A tyrosine on one strand of the target, an OB-fold domain-containing protein from Sphingobium phenoxybenzoativorans, lies where two helices of a 67-residue minibinder meet its surface. Nothing here is measured: all structures and effects on binding are model predictions.

Target sequence: MITAATDASPEAAAFQQAANESRLLFGHCSACDKPHYYPRRICPFCSSAEVEWLQAGGRGHIYSYSVVRKATPPYVTAYITLTEGVTMLTNLLAPDFDRLQIGDEVELLFVKGDDDQQSAFFHPIA

Starting binder: SRRLMRMIKRFFKRNPEFKEMYEELFEELGDMDDAFMELLQIAAYEGYPLEVQLELMDIVKVLDDLQ

Predicted starting complex, target first:
């Protein structure tokens, strides 16, 4: 049985509220000094409750990616590493999929969907 | 392809909880690509180790290449 694991927990609701304000949140644990994504109230690495949620600056680089060519329209799923040190799953918006390279710099962009909710995407900066 | 099947079998052997999730997703969605993409989203959201997430990403890449 697969539930909609992304159903609105308090953490998910706060994350979406920030996204609607064009703010991308990540977690930082002050006990082990490690960032994490998606932001949590308990550190996923050391179980400390000494977690704060910080706003990402919006810059990073491509760690890995895959073009989903079967989709209509095709899209790019990717892991990016933020300058803050966390590697996160996201989608890339790129005019030419064939020019994407691991290590390319990317920048945060918010896109409003049909439900009037904003979602974070990243795009290469030439 | 034999490469893809080896990747999947190895992944499920190392991560048996994902096999049951996959079977439910495939029954619901009817598409292997869609089921593995959903597994990737679940693994990312639930905070699985990056290595597990990247194994799923590799499977997704191979599935897309076979299309």
């Amino acid at each position: 049985m697969i539930t909609a694991a992304t159903d609105a927990s308090p953490e998910a609701a706060a994350f979406q509220q920030a996204a609607n304000e064009s703010r991308l949140l990540f977690g930082h644990c002050s006990a082990c000094d490690k960032p994490h994504y998606y932001p949590r109230r308990i550190c996923p690495f050391c179980s400390s409750a000494e977690v704060e949620w910080l706003q990402a600056g919006g810059r990073g680089h491509i760690y890995s990616y895959s073009v989903v060519r079967k989709a209509t329209p095709p899209y790019v799923t990717a892991y990016i590493t933020l300058t803050e040190g966390v590697t996160m799953l996201t989608n890339l918006l790129a005019p030419d999929f064939d020019r994407l390279q691991i290590g390319d710099e990317v920048e945060l962009l918010f896109v409003k969907g049909d439900d009037d909710q904003q979602s974070a995407f990243f795009h290469p900066i030439a | 392809s034999r490469r893809l099947m080896r990747m999947i079998k190895r992944f499920f052997k190392r991560n048996p909880e994902f096999k049951e999730m996959y079977e439910e997703l495939f029954e619901e969605l009817g598409d292997m690509d869609d089921a593995f993409m959903e597994l990737l989203q679940i693994a990312a959201y639930e905070g699985y180790p990056l290595e597990v997430q990247l194994e799923l990403m590799d499977i997704v890449k191979v599935l897309d290449d076979l299309q």

That tyrosine is Y79. The binder's third and fourth helices cover it and the nearby target residue L89, while binder aspartates pair with target K70. Each design mutates the current lead, initially the starting binder.

## Design 1

What follows from L to M at position 25 and K to Q at position 61? L25, in helix 2, has no lasting target contact; K61, in helix 4, rests against target S66.

Prediction: The score is essentially level, and the current lead stays. Q61 hydrogen-bonds to S66 and helix 3 gains contacts, but binder D31 loses its salt bridge to target K70 and binder M57 loses some packing. Gains and losses may cancel.

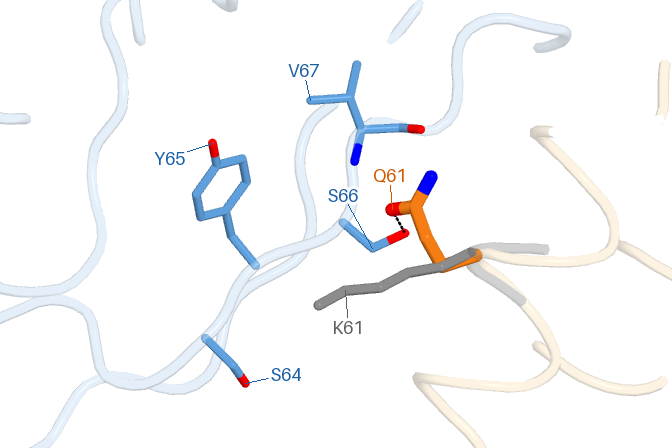
K to Q at position 61, with the old side chain gray, the new orange, and target S64 to V67 blue. Dashes in these pictures mark polar contacts in a single prediction; the text counts only contacts that most of the models share.

## Design 2

How does helix 3 take D to E at position 33 and Y to D at position 45? D33 forms a salt bridge with target K70. Y45 lies against target T6 and Y38, its backbone hydrogen-bonded to R40.

Prediction: The pair is computed to be unfavorable. The binder cannot be placed reliably, so lost aromatic packing is only a possible cause.

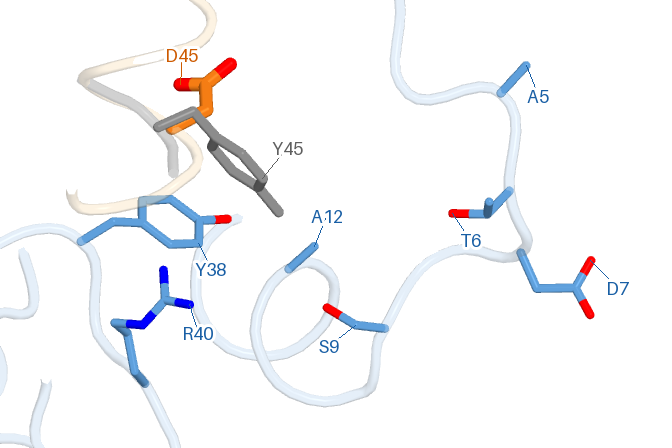
Y to D at position 45, near target T6, Y38 and R40.

## Design 3

What about Q to R at position 53 and D to E at position 64, both in helix 4? Q53 touches and hydrogen-bonds to target Y79; D64 meets target V68 and R69, bonding to the latter's backbone.

Prediction: This design is inferior by the score. R53 trades the Y79 hydrogen bond for one to the target's T87 backbone, and binder L50 leaves Y79. E64 keeps the R69 bond, so the disturbance around Y79 seems the likelier cost.

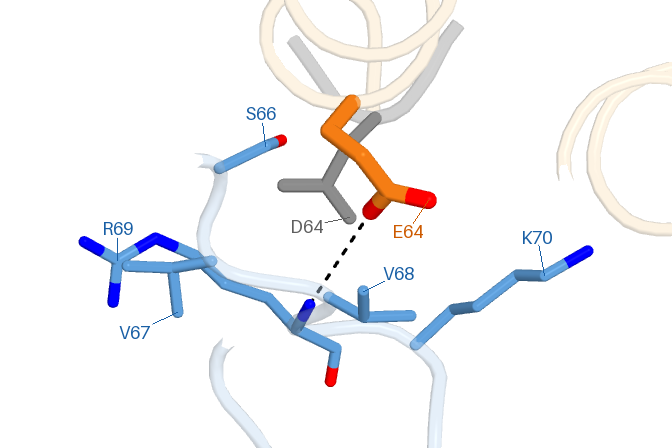
D to E at position 64, beside target S66 to K70.

## Design 4

How do A to L at position 44 and Q to M at position 53 fare? A44, in helix 3, sits against target L89, and Q53 hydrogen-bonds to target Y79.

Prediction: They are computed to be strongly unfavorable, and no dependable binding arrangement emerges. Methionine lacks glutamine's hydrogen-bonding amide, and branched leucine may fit poorly, but their effects cannot be separated.

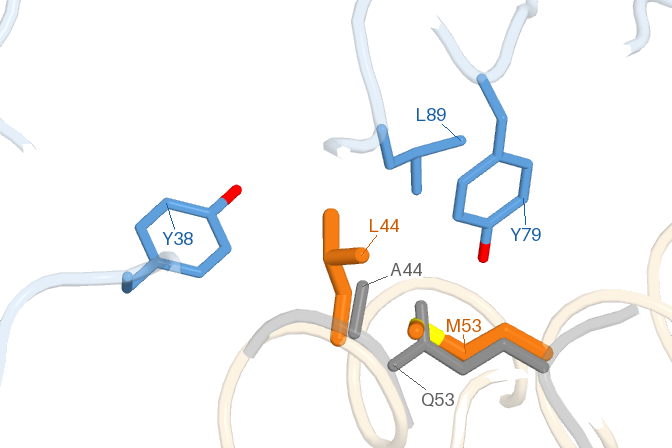
A to L at position 44 and Q to M at position 53, overlaid on the earlier pose with target Y38, Y79 and L89.

## Design 5

What happens with E to Q at position 24 and A to D at position 44? E24, in helix 2, makes no regular target contact, while A44 touches target L89.

Prediction: By the score, the design is far inferior. Its placement is uncertain, though a carboxylate beside leucine would plausibly shed water without gaining a partner.

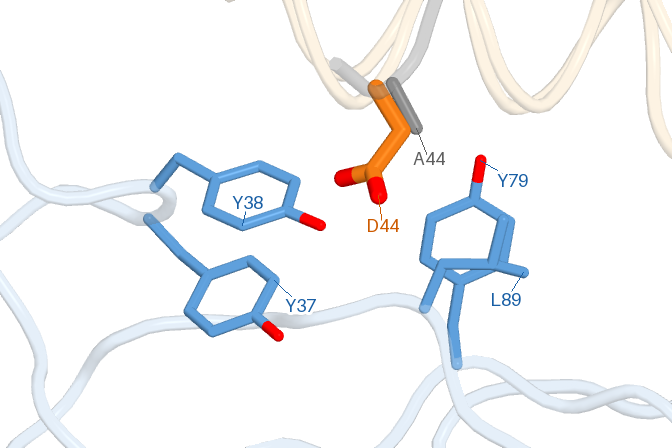
A to D at position 44, among target Y37, Y38, Y79 and L89.

## Design 6

What comes of E to I at position 24 and E to L at position 46? E24 has no steady target partner, and E46, in helix 3, only grazes target R40.

Prediction: The mutations are computed to be about neutral and are not kept. Both positions remain peripheral, which may explain their tolerance, although binder L50 gains contact with target Y63.

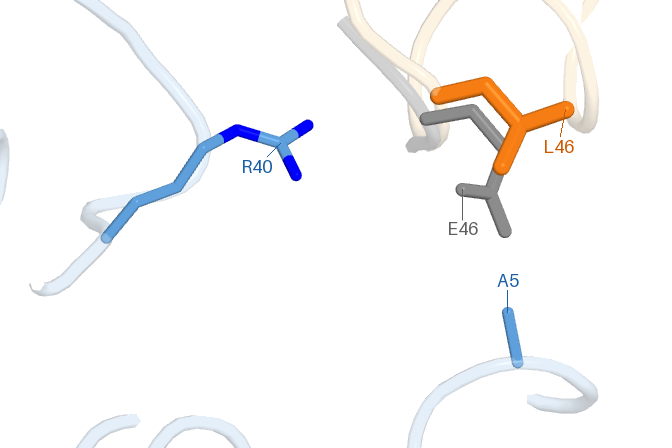
E to L at position 46, with target A5 and R40.

## Design 7

What is the effect of I to E at position 42 and M to F at position 57? I42, in helix 3, has no lasting target contact. M57, in helix 4, lies across target Y65, T77, A78 and Y79.

Prediction: Far superior by the score, this design becomes the current lead. F57 covers target S64, Y65, S66, T77 and Y79. Binder K61 gains a hydrogen bond to S64, binder D64 bonds to S66 in place of R69, and binder D34 pairs with K70. Since E42 stays off the target, a broad, rigid ring seated on the strands is the likelier cause, though it is not tested alone.

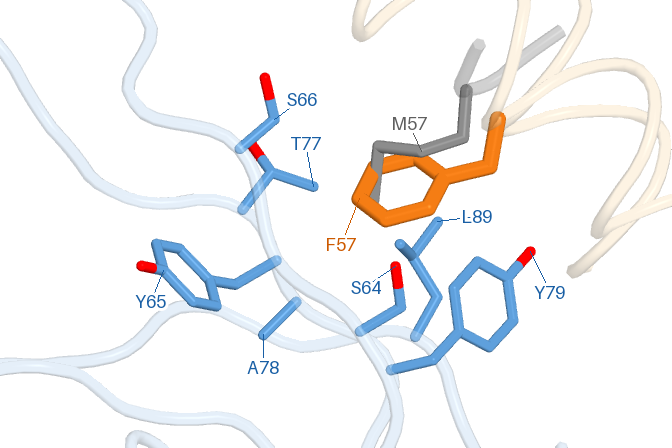
M to F at position 57, against target S64 to S66 and T77 to Y79.

## Design 8

How does helix 4 respond to L to G at position 56 and D to A at position 64? L56 has no regular target partner; D64 hydrogen-bonds to target S66 and touches V67 and V68.

Prediction: The change is computed to be highly unfavorable, leaving no trustworthy pose. Glycine may loosen the helix, and alanine's side chain cannot bond to S66.

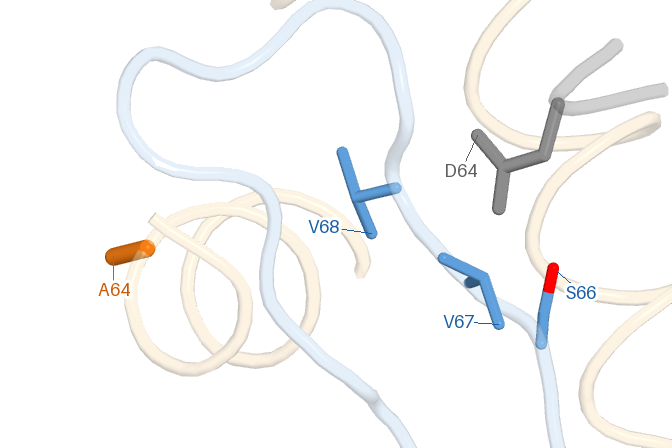
D to A at position 64, overlaid on the earlier pose with target S66, V67 and V68.

## Design 9

What do Y to E at position 45 and L to D at position 50 bring? Y45 leans on target Y38, and L50, in helix 4, on target Y79 and T87.

Prediction: The result is much inferior by the score. E45 only brushes Y38, and D50 loses steady contact. Carboxylates probably substitute poorly for the nonpolar surface that covered these residues.

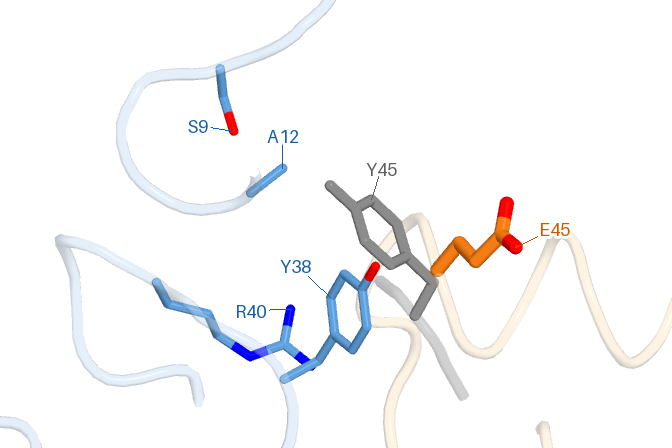
Y to E at position 45, near target S9, A12, Y38 and R40.

## Design 10

Where do D to Y at position 34 and K to L at position 61 take the binder? D34, in helix 3, pairs with target K70; K61 hydrogen-bonds to target S64 and touches S66.

Prediction: Together they are computed to be very unfavorable. Y34 still touches K70 and L61 still touches S66, but the salt bridge and hydrogen bond vanish, and binder D64 leaves target V68. Packing alone apparently cannot replace the polar links.

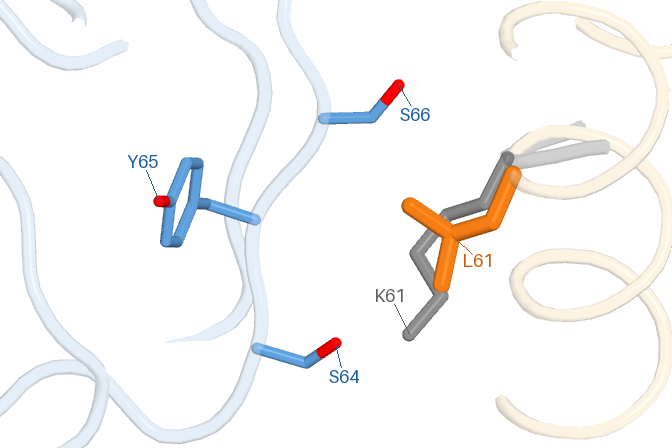
K to L at position 61, beside target S64, Y65 and S66.

## Design 11

What results from D to I at position 33 and D to L at position 64? These aspartates engage target K70 and S66, respectively.

Prediction: This design is far inferior by the score. I33 loses contact, L64 keeps only target V68, binder D31 and D34 both release K70, and binder F57 leaves S66. The acidic cluster around the lysine may work as a unit.

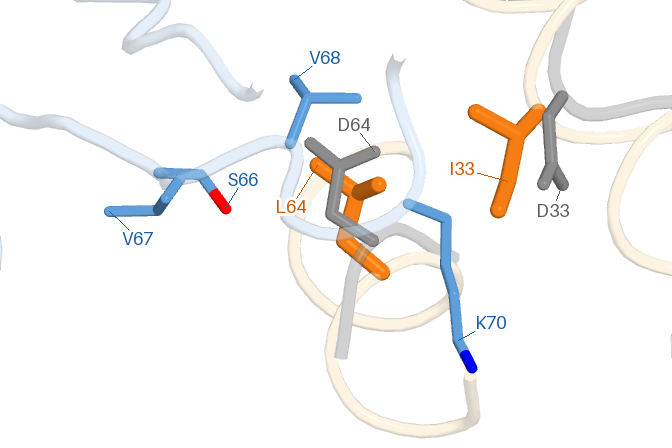
D to I at position 33 and D to L at position 64, with target S66, V67, V68 and K70.

## Design 12

How do A to G at position 44 and V to A at position 60 play out? A44 contacts target L89, while V60, in helix 4, skims target S66.

Prediction: The smaller residues are computed to be strongly unfavorable. G44 leaves L89 and only brushes target Y37 and Y38, while A60 has no steady contact. Binder D34 and D64 also lose their polar links. Reduced packing and a more flexible helix could both contribute.

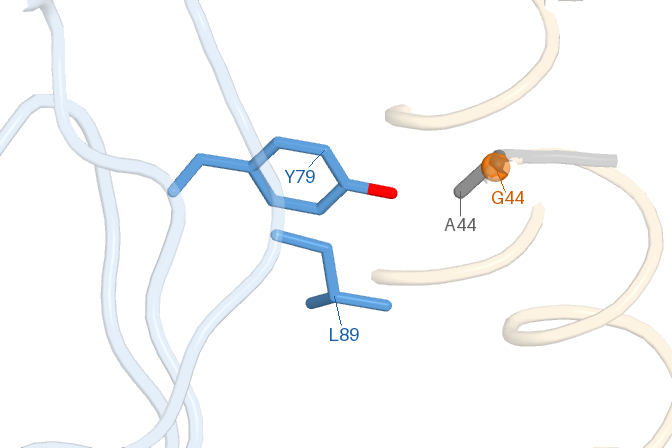
A to G at position 44, with target Y79 and L89.

## Design 13

What about D to L at position 33 with K to Q at position 61? D33 pairs with target K70, and K61 hydrogen-bonds to target S64.

Prediction: By the score, the combination is greatly inferior. L33 shifts to target V68, binder D31 releases K70, and Q61 hardly reaches target S66. Binder D64 swaps its S66 bond for the target backbone at R69 and K70. Glutamine at 61 is tolerated in design 1, which casts suspicion on losing D33, although K61 now also has a hydrogen bond to lose.

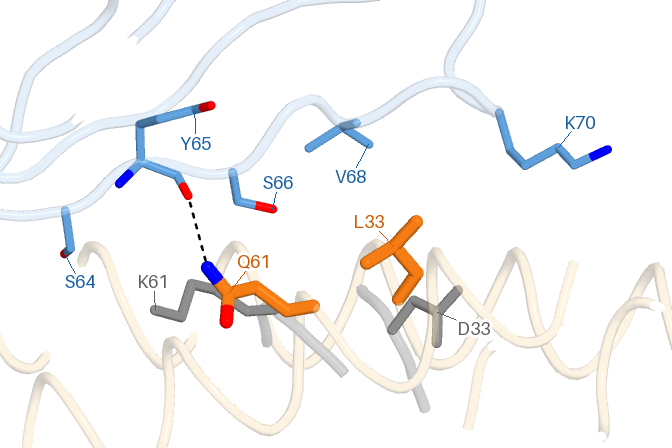
D to L at position 33 and K to Q at position 61, near target S64, S66, V68 and K70.

## Design 14

What follows from G to Y at position 47 and Q to Y at position 53? G47, in the loop between helices 3 and 4, lightly touches target P44; Q53 bonds to target Y79.

Prediction: The tyrosines are computed to be highly unfavorable. Without a reliable pose, contacts cannot explain why; loop strain or crowding near Y79 is possible.

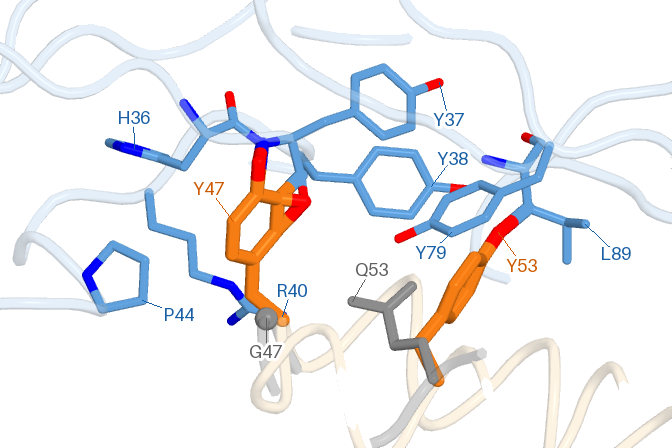
G to Y at position 47 and Q to Y at position 53, with target Y38, P44, Y79 and L89.

## Design 15

How do L to M at position 29 and K to T at position 61 compare with the current lead? L29, in helix 2, has no lasting target contact; K61 reaches target S64 and S66.

Prediction: The design is much inferior by the score. T61 bonds to S66 rather than S64, and binder D64 switches from S66 to the target's R69 backbone. Binder D34 and L40 lose target K70 and Y79, respectively. Threonine may be too short to preserve the lysine's arrangement.

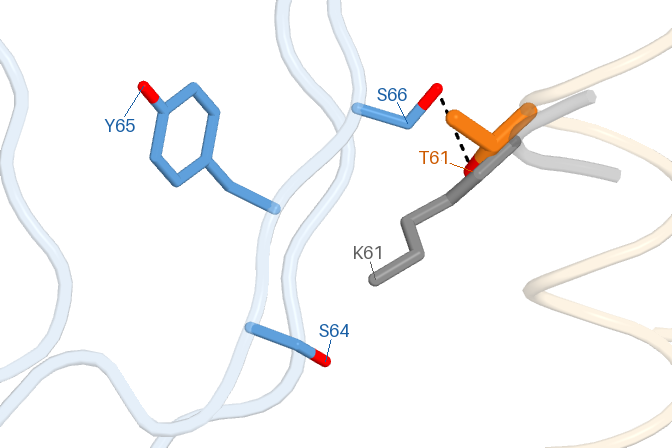
K to T at position 61, beside target S64, Y65 and S66.

## Design 16

What happens with L to V at position 50 and K to Y at position 61? L50 covers target Y79 and T87, and K61 bonds to target S64.

Prediction: This pair is computed to be very unfavorable. V50 loses contact, and Y61 touches target S66 without bonding to S64. Binder L40 leaves Y79, while binder D64 trades S66 for target backbone bonds. Valine's shorter reach and the altered polar network probably both matter.

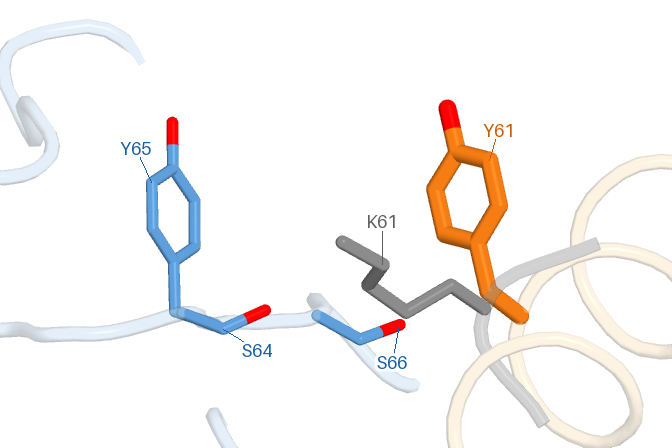
K to Y at position 61, with target S64, Y65 and S66.

## Design 17

What comes of A to Q at position 44 and Q to N at position 67? A44 touches target L89, and Q67, at the binder's C-terminus, rests on target K70.

Prediction: The design is superior by the score and becomes the current lead. Q44 keeps L89, reaches target Y37 and hydrogen-bonds to the L89 backbone, while N67 only grazes target R69. Glutamine offers a side-chain hydrogen-bond donor that leucine, aspartate and glycine lack, a plausible explanation, though a contribution from N67 cannot be excluded.

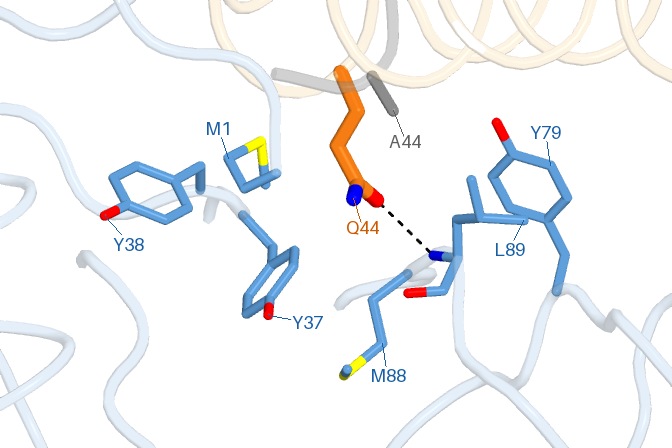
A to Q at position 44, among target Y37, Y38, M88 and L89.

## The resulting binder

Design 17 is the best overall, far superior to the start by the score. It carries E42 and F57 from design 7, plus Q44 and N67.

Final sequence: SRRLMRMIKRFFKRNPEFKEMYEELFEELGDMDDAFMELLQEAQYEGYPLEVQLELFDIVKVLDDLN

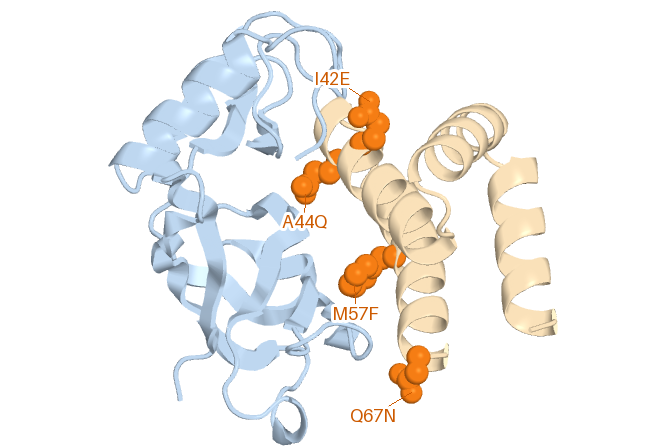
The whole final complex, with the target pale blue, the binder pale orange and side chains that differ from the start as orange spheres.

The predictions favor a nonpolar center, with binder L40, L50, L54 and an aromatic F57 around target Y79, and Y45 against target Y38. Within it they favor neutral amides: binder Q53 bonding to Y79, and Q44 to the target's L89 backbone. At the edge, they favor aspartates at 31 and 33 for target K70, lysine at 61 for target S64, and aspartate at 64 for target S66.

Because the mutations come in pairs, single-position lessons remain inferences. Still, the predictions argue against acids at 44, 45 or 50, hydrophobic replacements at 33, 34, 61 or 64, glycine within the contacting helices, and giving up the glutamine at 53.